The target is a PAS domain-containing protein from Glycomyces.

Target sequence: MTQLELVIPLRASAPGPDGRRLDPALATWRAAVSASADACMLLAADTRVVAVSRAARHLLGLRADVEHHMPRFLDTGLRFLDFTAGAHPLVDAELARLAPVQALQTDALERSLMRIEHRGVHRTFDVTASPLHSPPRLDAIGSLAFLTPIGPS

Starting binder: MKEELEKFFLFLLSKKEGKNFVLAFIKYIPNDGNLGIELLEFIAEKTKDKEIKKLAEEKIKELKKER

Predicted starting complex, target first:
Amino acid sequence: MTQLELVIPLRASAPGPDGRRLDPALATWRAAVSASADACMLLAADTRVVAVSRAARHLLGLRADVEHHMPRFLDTGLRFLDFTAGAHPLVDAELARLAPVQALQTDALERSLMRIEHRGVHRTFDVTASPLHSPPRLDAIGSLAFLTPIGPS
Amino acid sequence: MKEELEKFFLFLLSKKEGKNFVLAFIKYIPNDGNLGIELLEFIAEKTKDKEIKKLAEEKIKELKKER
């Protein structure tokens, strides 16, 4: 049995909006992401998307109300693809290795390529993500991700 | 913990596209103990950008006055 599936559930039977609570320690980080002109986003420790900069929302094709609903990153409707010619959807193990999620698992700075499909167009990003902490708490409270598009879009 | 965040900010400071996040971060930096001040000091030391350096130093002074 893989340790990954026991640490962070990729597909949650998580409750609806009433069960979502923003860790107060993320509030300032959320404000910084929302104010930034750079393409960045913030995940909570349970992978919910709690902030997306305007640039990131545009590049990813996310809905304007995504931050209101706080969906899990892998439940945002983004279509993550492998790098084969067939462009197959990623399986759960591959999804867990995407940098924004992986940084929560490893509690370390992570970097990955991320290929998405949006309206028939494939886009590739170089994604760097850092876990965030609020001492004295030892576990990561969130993941801060920075997206750089690569290649012709 | 602290080491990973420092690596991330070094990455951001090396990119043109990272400047706006750094400026926004300085404005909204979390002040949970000394982590925020230490990170601002790191940013001020490592940046080559005069605007970032000035704002980081001003923010450090502001936070130190608050205790």
């Amino acid at each position: 049995m893989t340790q990954l599936e026991l640490v962070i559930p990729l597909r949650a039977s998580a409750p609806g909006p009433d069960g979502r609570r923003l860790d107060p320690a993320l509030a300032t980080w959320r404000a910084a992401v929302s104010a930034s002109a750079d393409a960045c986003m913030l995940l909570a420790a349970d992978t919910r998307v709690v902030a997306v900069s305007r640039a990131a929302r545009h590049l990813l094709g996310l809905r304007a109300d995504v931050e209101h609903h706080m969906p899990r990153f892998l439940d945002t409707g983004l279509r993550f693809l492998d790098f084969t010619a067939g462009a197959h959807p990623l399986v759960d193990a591959e999804l867990a290795r995407l940098a924004p999620v992986q940084a929560l698992q490893t509690d370390a700075l992570e970097r990955s390529l991320m290929r998405i499909e949006h309206r028939g167009v494939h886009r590739t990003f170089d994604v760097t993500a850092s876990p965030l902490h609020s001492p004295p708490r030892l576990d990561a409270i969130g993941s801060l991700a920075f997206l750089t598009p690569i290649g012709p879009s | 913990m602290k080491e990973e965040l420092e690596k991330f900010f070094l990455f951001l400071l090396s990119k043109k596209e990272g400047k706006n996040f750094v400026l926004a971060f300085i404005k909204y930096i979390p002040n949970d103990g000394n982590l925020g001040i230490e990170l601002l000091e790191f940013i001020a030391e490592k940046t080559k950008d005069k605007e970032i350096k000035k704002l980081a130093e001003e923010k450090i002074k502001e936070l130190k006055k608050e205790r």

All structures and binding changes described here are computed predictions, not experimental observations.

## Mutant 1: F8K, F11K

With F8K and F11K on the binder, predicted affinity falls far below that of the starting design, our first parent sequence. In the parent, both rings lie against target T128 and F146, and binder F8 also reaches target L109, S130 and L144. The mutant cannot be placed reliably, plausibly because burying charge on this largely nonpolar sheet is costly.

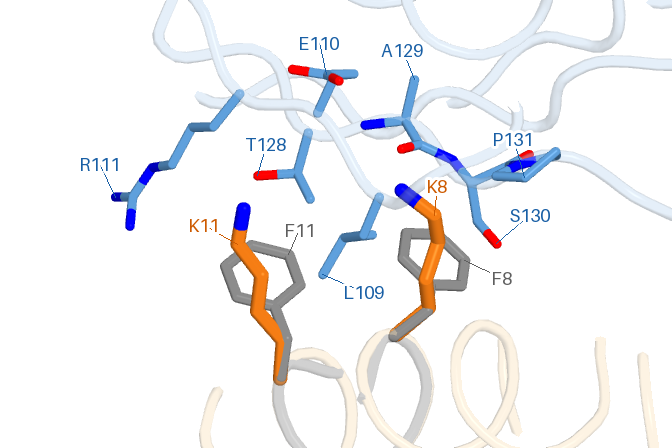
F8K and F11K overlaid on the parent pose, with old side chains gray, new ones orange, and target residues, including L109, T128 and S130, blue. These views use one predicted model apiece and draw its polar contacts as dashes; the description keeps to bonds found in a majority of the models.

## Mutant 2: P30F

Incorporating P30F is predicted to leave affinity about the same. The binder's loop proline touches target T28; phenylalanine keeps that contact and adds target A27. The extra contact brings no clear benefit, so the parent stays.

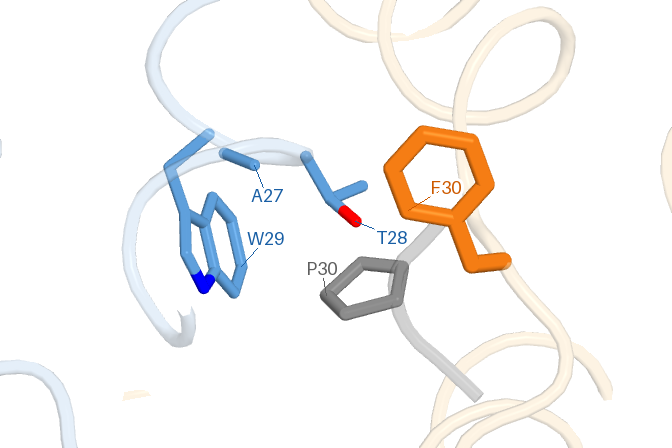
P30F beside target A27, T28 and W29.

## Mutant 3: E4R

Owing to E4R, the modelled complex weakens. E4, on the binder's first helix, rests against target A108 and hydrogen-bonds to the backbone of target L109. The longer, positive arginine may fit poorly here, though there is no dependable pose to check.

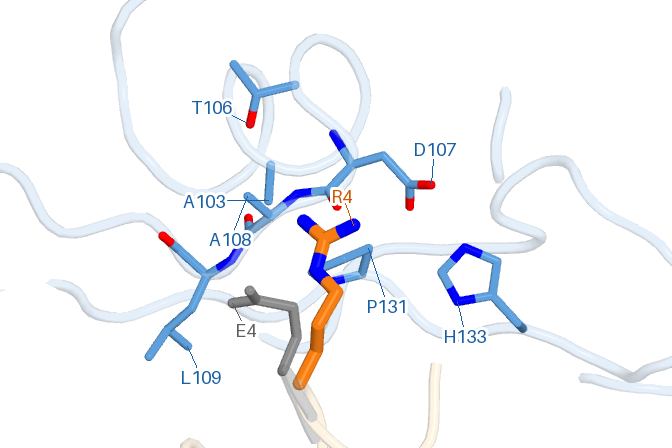
E4R overlaid on the parent pose, near target D107, A108 and L109.

## Mutant 4: N20F, Y28L

With N20F and Y28L on the binder, predicted affinity decreases. In the parent sequence, these second-helix positions touch target A37 and A31, respectively. The mutant's placement is uncertain, and neither mutation can be blamed separately.

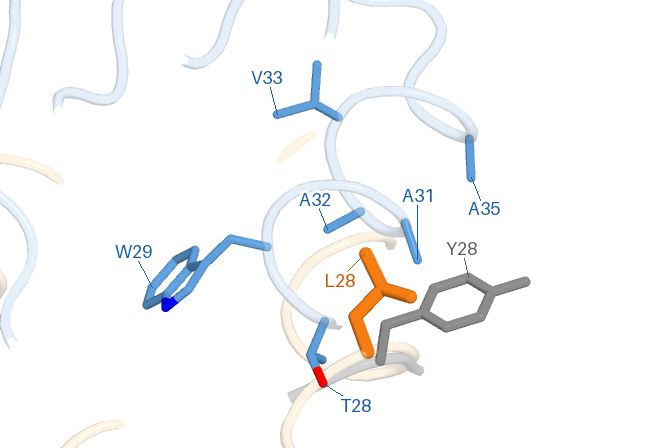
Y28L overlaid on the parent pose, near target A31, A32 and A35.

## Mutant 5: P30N

Incorporating P30N is expected to boost affinity, and this mutant becomes the parent sequence. Asparagine only grazes target T28, where proline packed, while binder I29 gains contact with that threonine. The same I29 contact appears with P30F, so the contacts do not explain the gain.

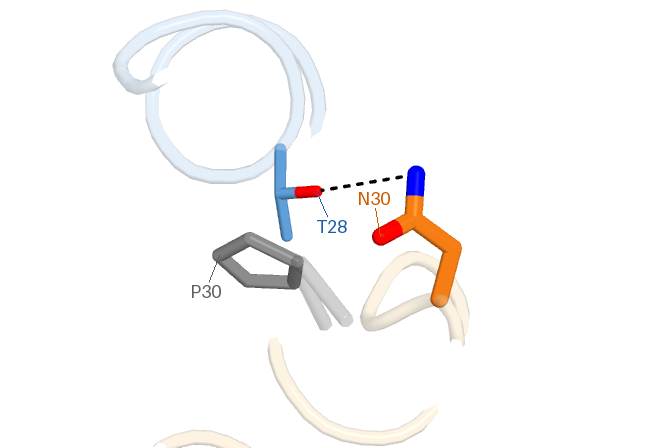
P30N beside target T28, with the old binder overlaid on the new pose.

## Mutant 6: L5F, F8I

Owing to L5F and F8I, the modelled complex weakens greatly. F5 keeps leucine's contacts with target W29 and L132 and adds H133. I8 retains target S130 and L144 but loses L109, T128 and F146, and binder E4 loses its hydrogen bond and packing. Added bulk at 5, a beta-branched residue at 8, or both may unseat the first helix.

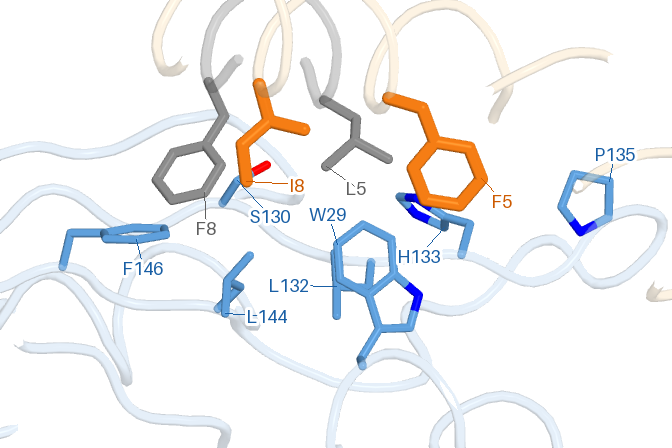
L5F and F8I near target W29, S130, L132 and L144.

## Mutant 7: E4Q

With E4Q on the binder, predicted affinity drops relative to the parent sequence. Like glutamate, glutamine touches target A108 and P131 and hydrogen-bonds to the L109 backbone. The negative charge is gone, but these unchanged contacts do not account for the loss.

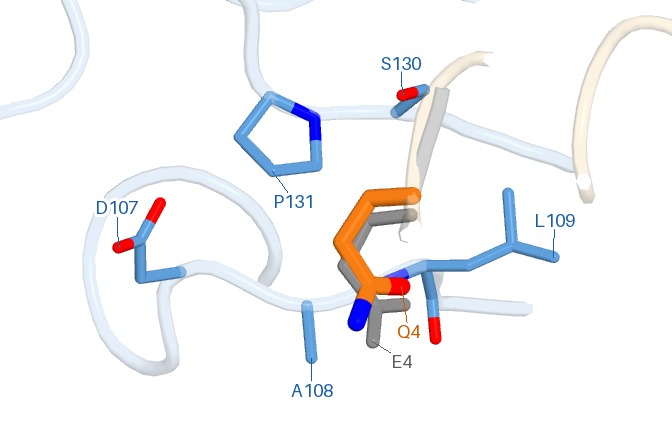
E4Q near target A108, L109 and P131.

## Mutant 8: F8E

Incorporating F8E is predicted to reduce affinity sharply. The ring spanning target L109, T128, S130, L144 and F146 gives way to a carboxylate, and no reliable pose emerges. This single mutation supports the inference that position 8 needs a nonpolar side chain.

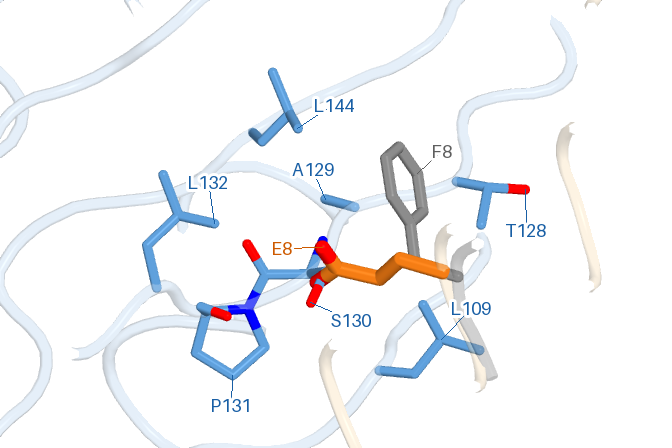
F8E overlaid on the parent pose, near target L109, T128, S130 and L144.

## Mutant 9: F21L

Owing to F21L, the modelled complex strengthens, giving a new parent sequence. On the binder's second helix, F21 contacts target W29, A32, V33, C40 and L144. Leucine keeps only C40 among these, retains the backbone hydrogen bond to target D38 and adds one to S36. The smaller side chain may let the backbone settle against this target loop.

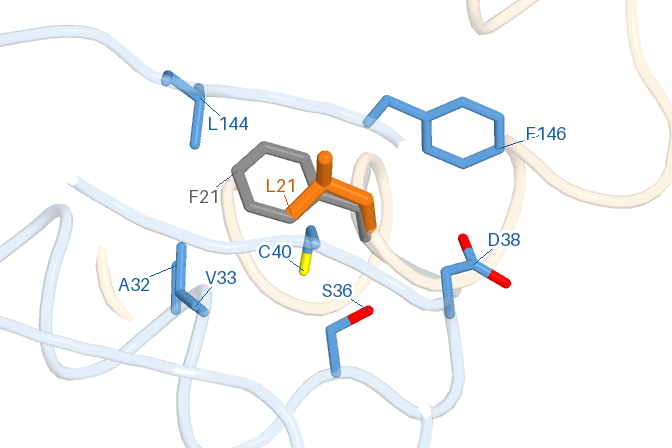
F21L near target S36, D38 and C40.

## Mutant 10: E4I, L5M

With E4I and L5M on the binder, predicted affinity roughly matches that of the parent sequence, which is retained. Isoleucine keeps target P131 but loses A108 and the L109 hydrogen bond; methionine touches target W29 and L132, as leucine does. Either that bond is dispensable here or something in the pair compensates.

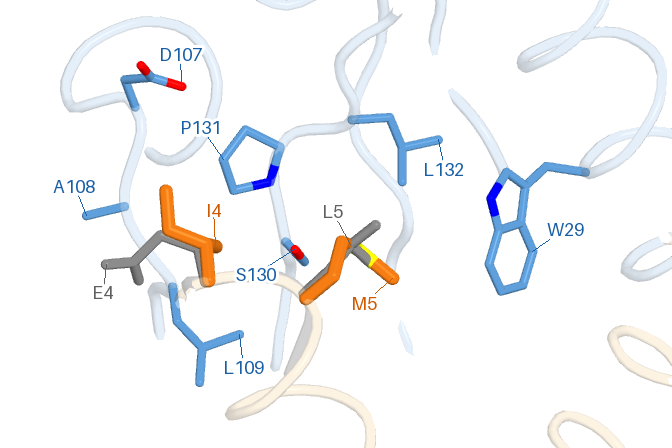
E4I and L5M near target W29, L109, P131 and L132.

## Mutant 11: N20S, F25L

Incorporating N20S and F25L is expected to raise affinity, and both pass into the parent sequence. Serine gives up asparagine's packing and side-chain hydrogen bond with target D38, keeps the backbone bond, and gains a hydrogen bond to the target A37 backbone. L25 keeps phenylalanine's contact with target W29 and adds A32. Either smaller residue could improve the fit.

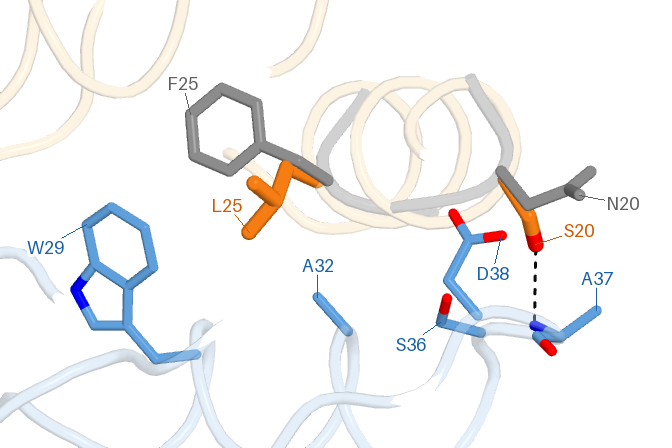
N20S and F25L near target W29, A32, A37 and D38.

## Mutant 12: F8L, L21F

Owing to F8L and L21F, the complex is predicted to strengthen, and the parent sequence takes both. L8 touches target W29 and S130, giving up most of the ring's sheet contacts. The restored F21 loses target C40 but gains W29, A32, V33, L144 and F146, keeping its backbone bonds. Binder N34 also gains hydrogen bonds to target S134 and the A25 backbone.

Leucine was favored at 21 earlier, so context seems to matter. F21 now covers target L144 and F146, which position 8 vacates, suggesting that this patch suits one ring better than two.

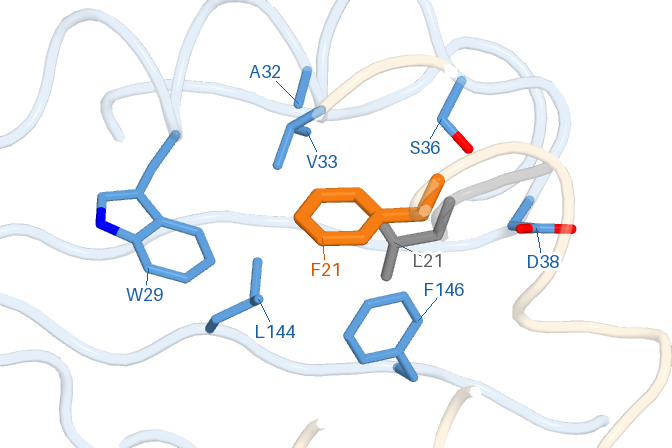
L21F near target W29, V33, L144 and F146.

## Mutant 13: L25F, Y28F

With L25F and Y28F on the binder, predicted affinity decreases. F25 keeps target T28 and W29 but loses A32, while F28 adds target A35 to tyrosine's A31 contact. Binder N34 loses its hydrogen bonds, and binder L35 leaves target W29. This pair alone cannot tell us which mutation is responsible.

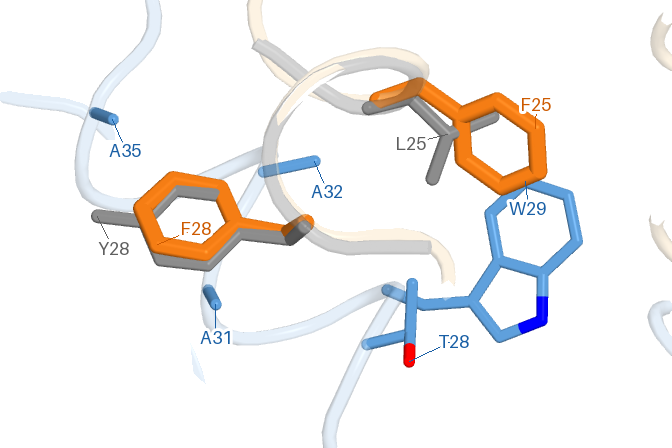
L25F and Y28F near target W29, A31, A32 and A35.

## Mutant 14: E4Q, L25F

Incorporating E4Q and L25F is expected to lower affinity. Q4 preserves glutamate's contacts and adds target P131, whereas F25 loses target T28 and A32, keeping only W29. Binder N34 and L35 suffer the same losses as before, which casts suspicion on the shared L25F.

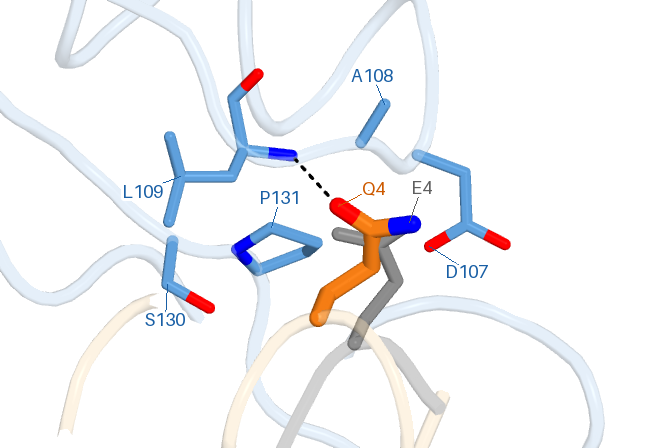
E4Q beside target A108, L109 and P131.

## Mutant 15: L25F

Owing to L25F alone, the modelled complex weakens. Position 25 again loses target A32, and the binder's N34 hydrogen bonds and L35 contact disappear. Leucine probably fits this face of the target helix better than a bulky, rigid ring.

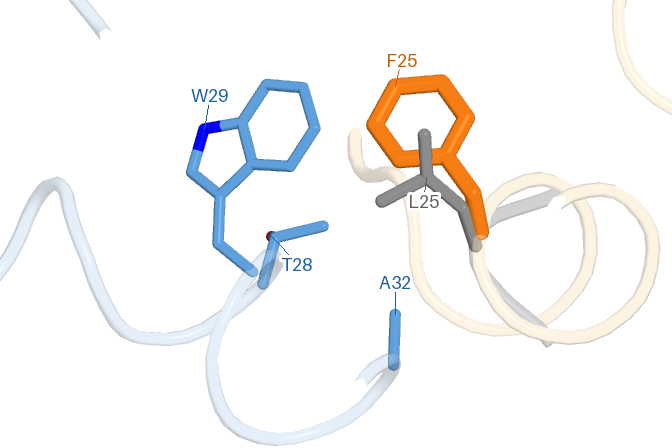
L25F near target T28, W29 and A32.

## Mutant 16: G33L

With G33L on the binder, predicted affinity is about level with the parent sequence, which stands. The loop glycine has no steady contact, whereas leucine reaches target A25 and W29. The binder's N34 hydrogen bonds and L35 contact vanish here too, so either new packing offsets them or they matter less than they seemed to.

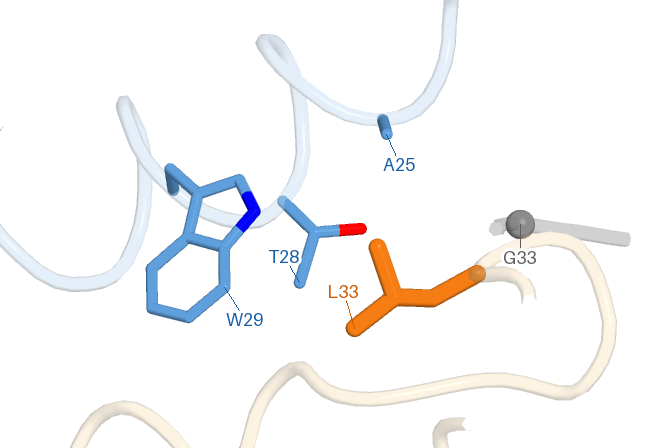
G33L near target A25, T28 and W29.

## What this target wants

The best design is mutant 12, which carries F8L, N20S, F25L and P30N and is predicted to bind far better than the start.

Final binder: MKEELEKLFLFLLSKKEGKSFVLALIKYINNDGNLGIELLEFIAEKTKDKEIKKLAEEKIKELKKER

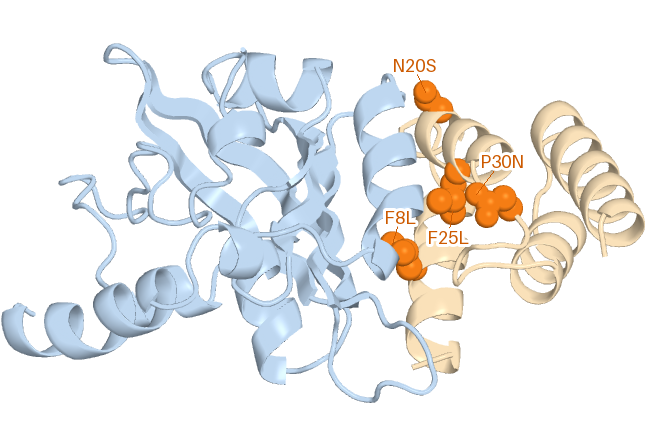
The final complex, with the target pale blue, the binder pale orange and side chains that differ from the start as orange spheres.

The predictions favor nonpolar coverage of the target helix around W29 and A32 and the sheet around L144 and F146. Binder positions 8, 21 and 25 carry much of it, doing best as leucine, phenylalanine and leucine; 8 and 21 are best chosen together. At the edges, the favored binder has serine at 20 against the target's A37–D38 loop, asparagine at 30, and glutamate at 4 bonding to the target L109 backbone, although E4I is tolerated alongside L5M.

The predictions disfavor charge at binder position 8, the L5F–F8I and N20F–Y28L pairs, arginine or glutamine at 4, and phenylalanine at 25. Larger nonpolar residues at loop positions 30 and 33 add contacts without a clear predicted gain.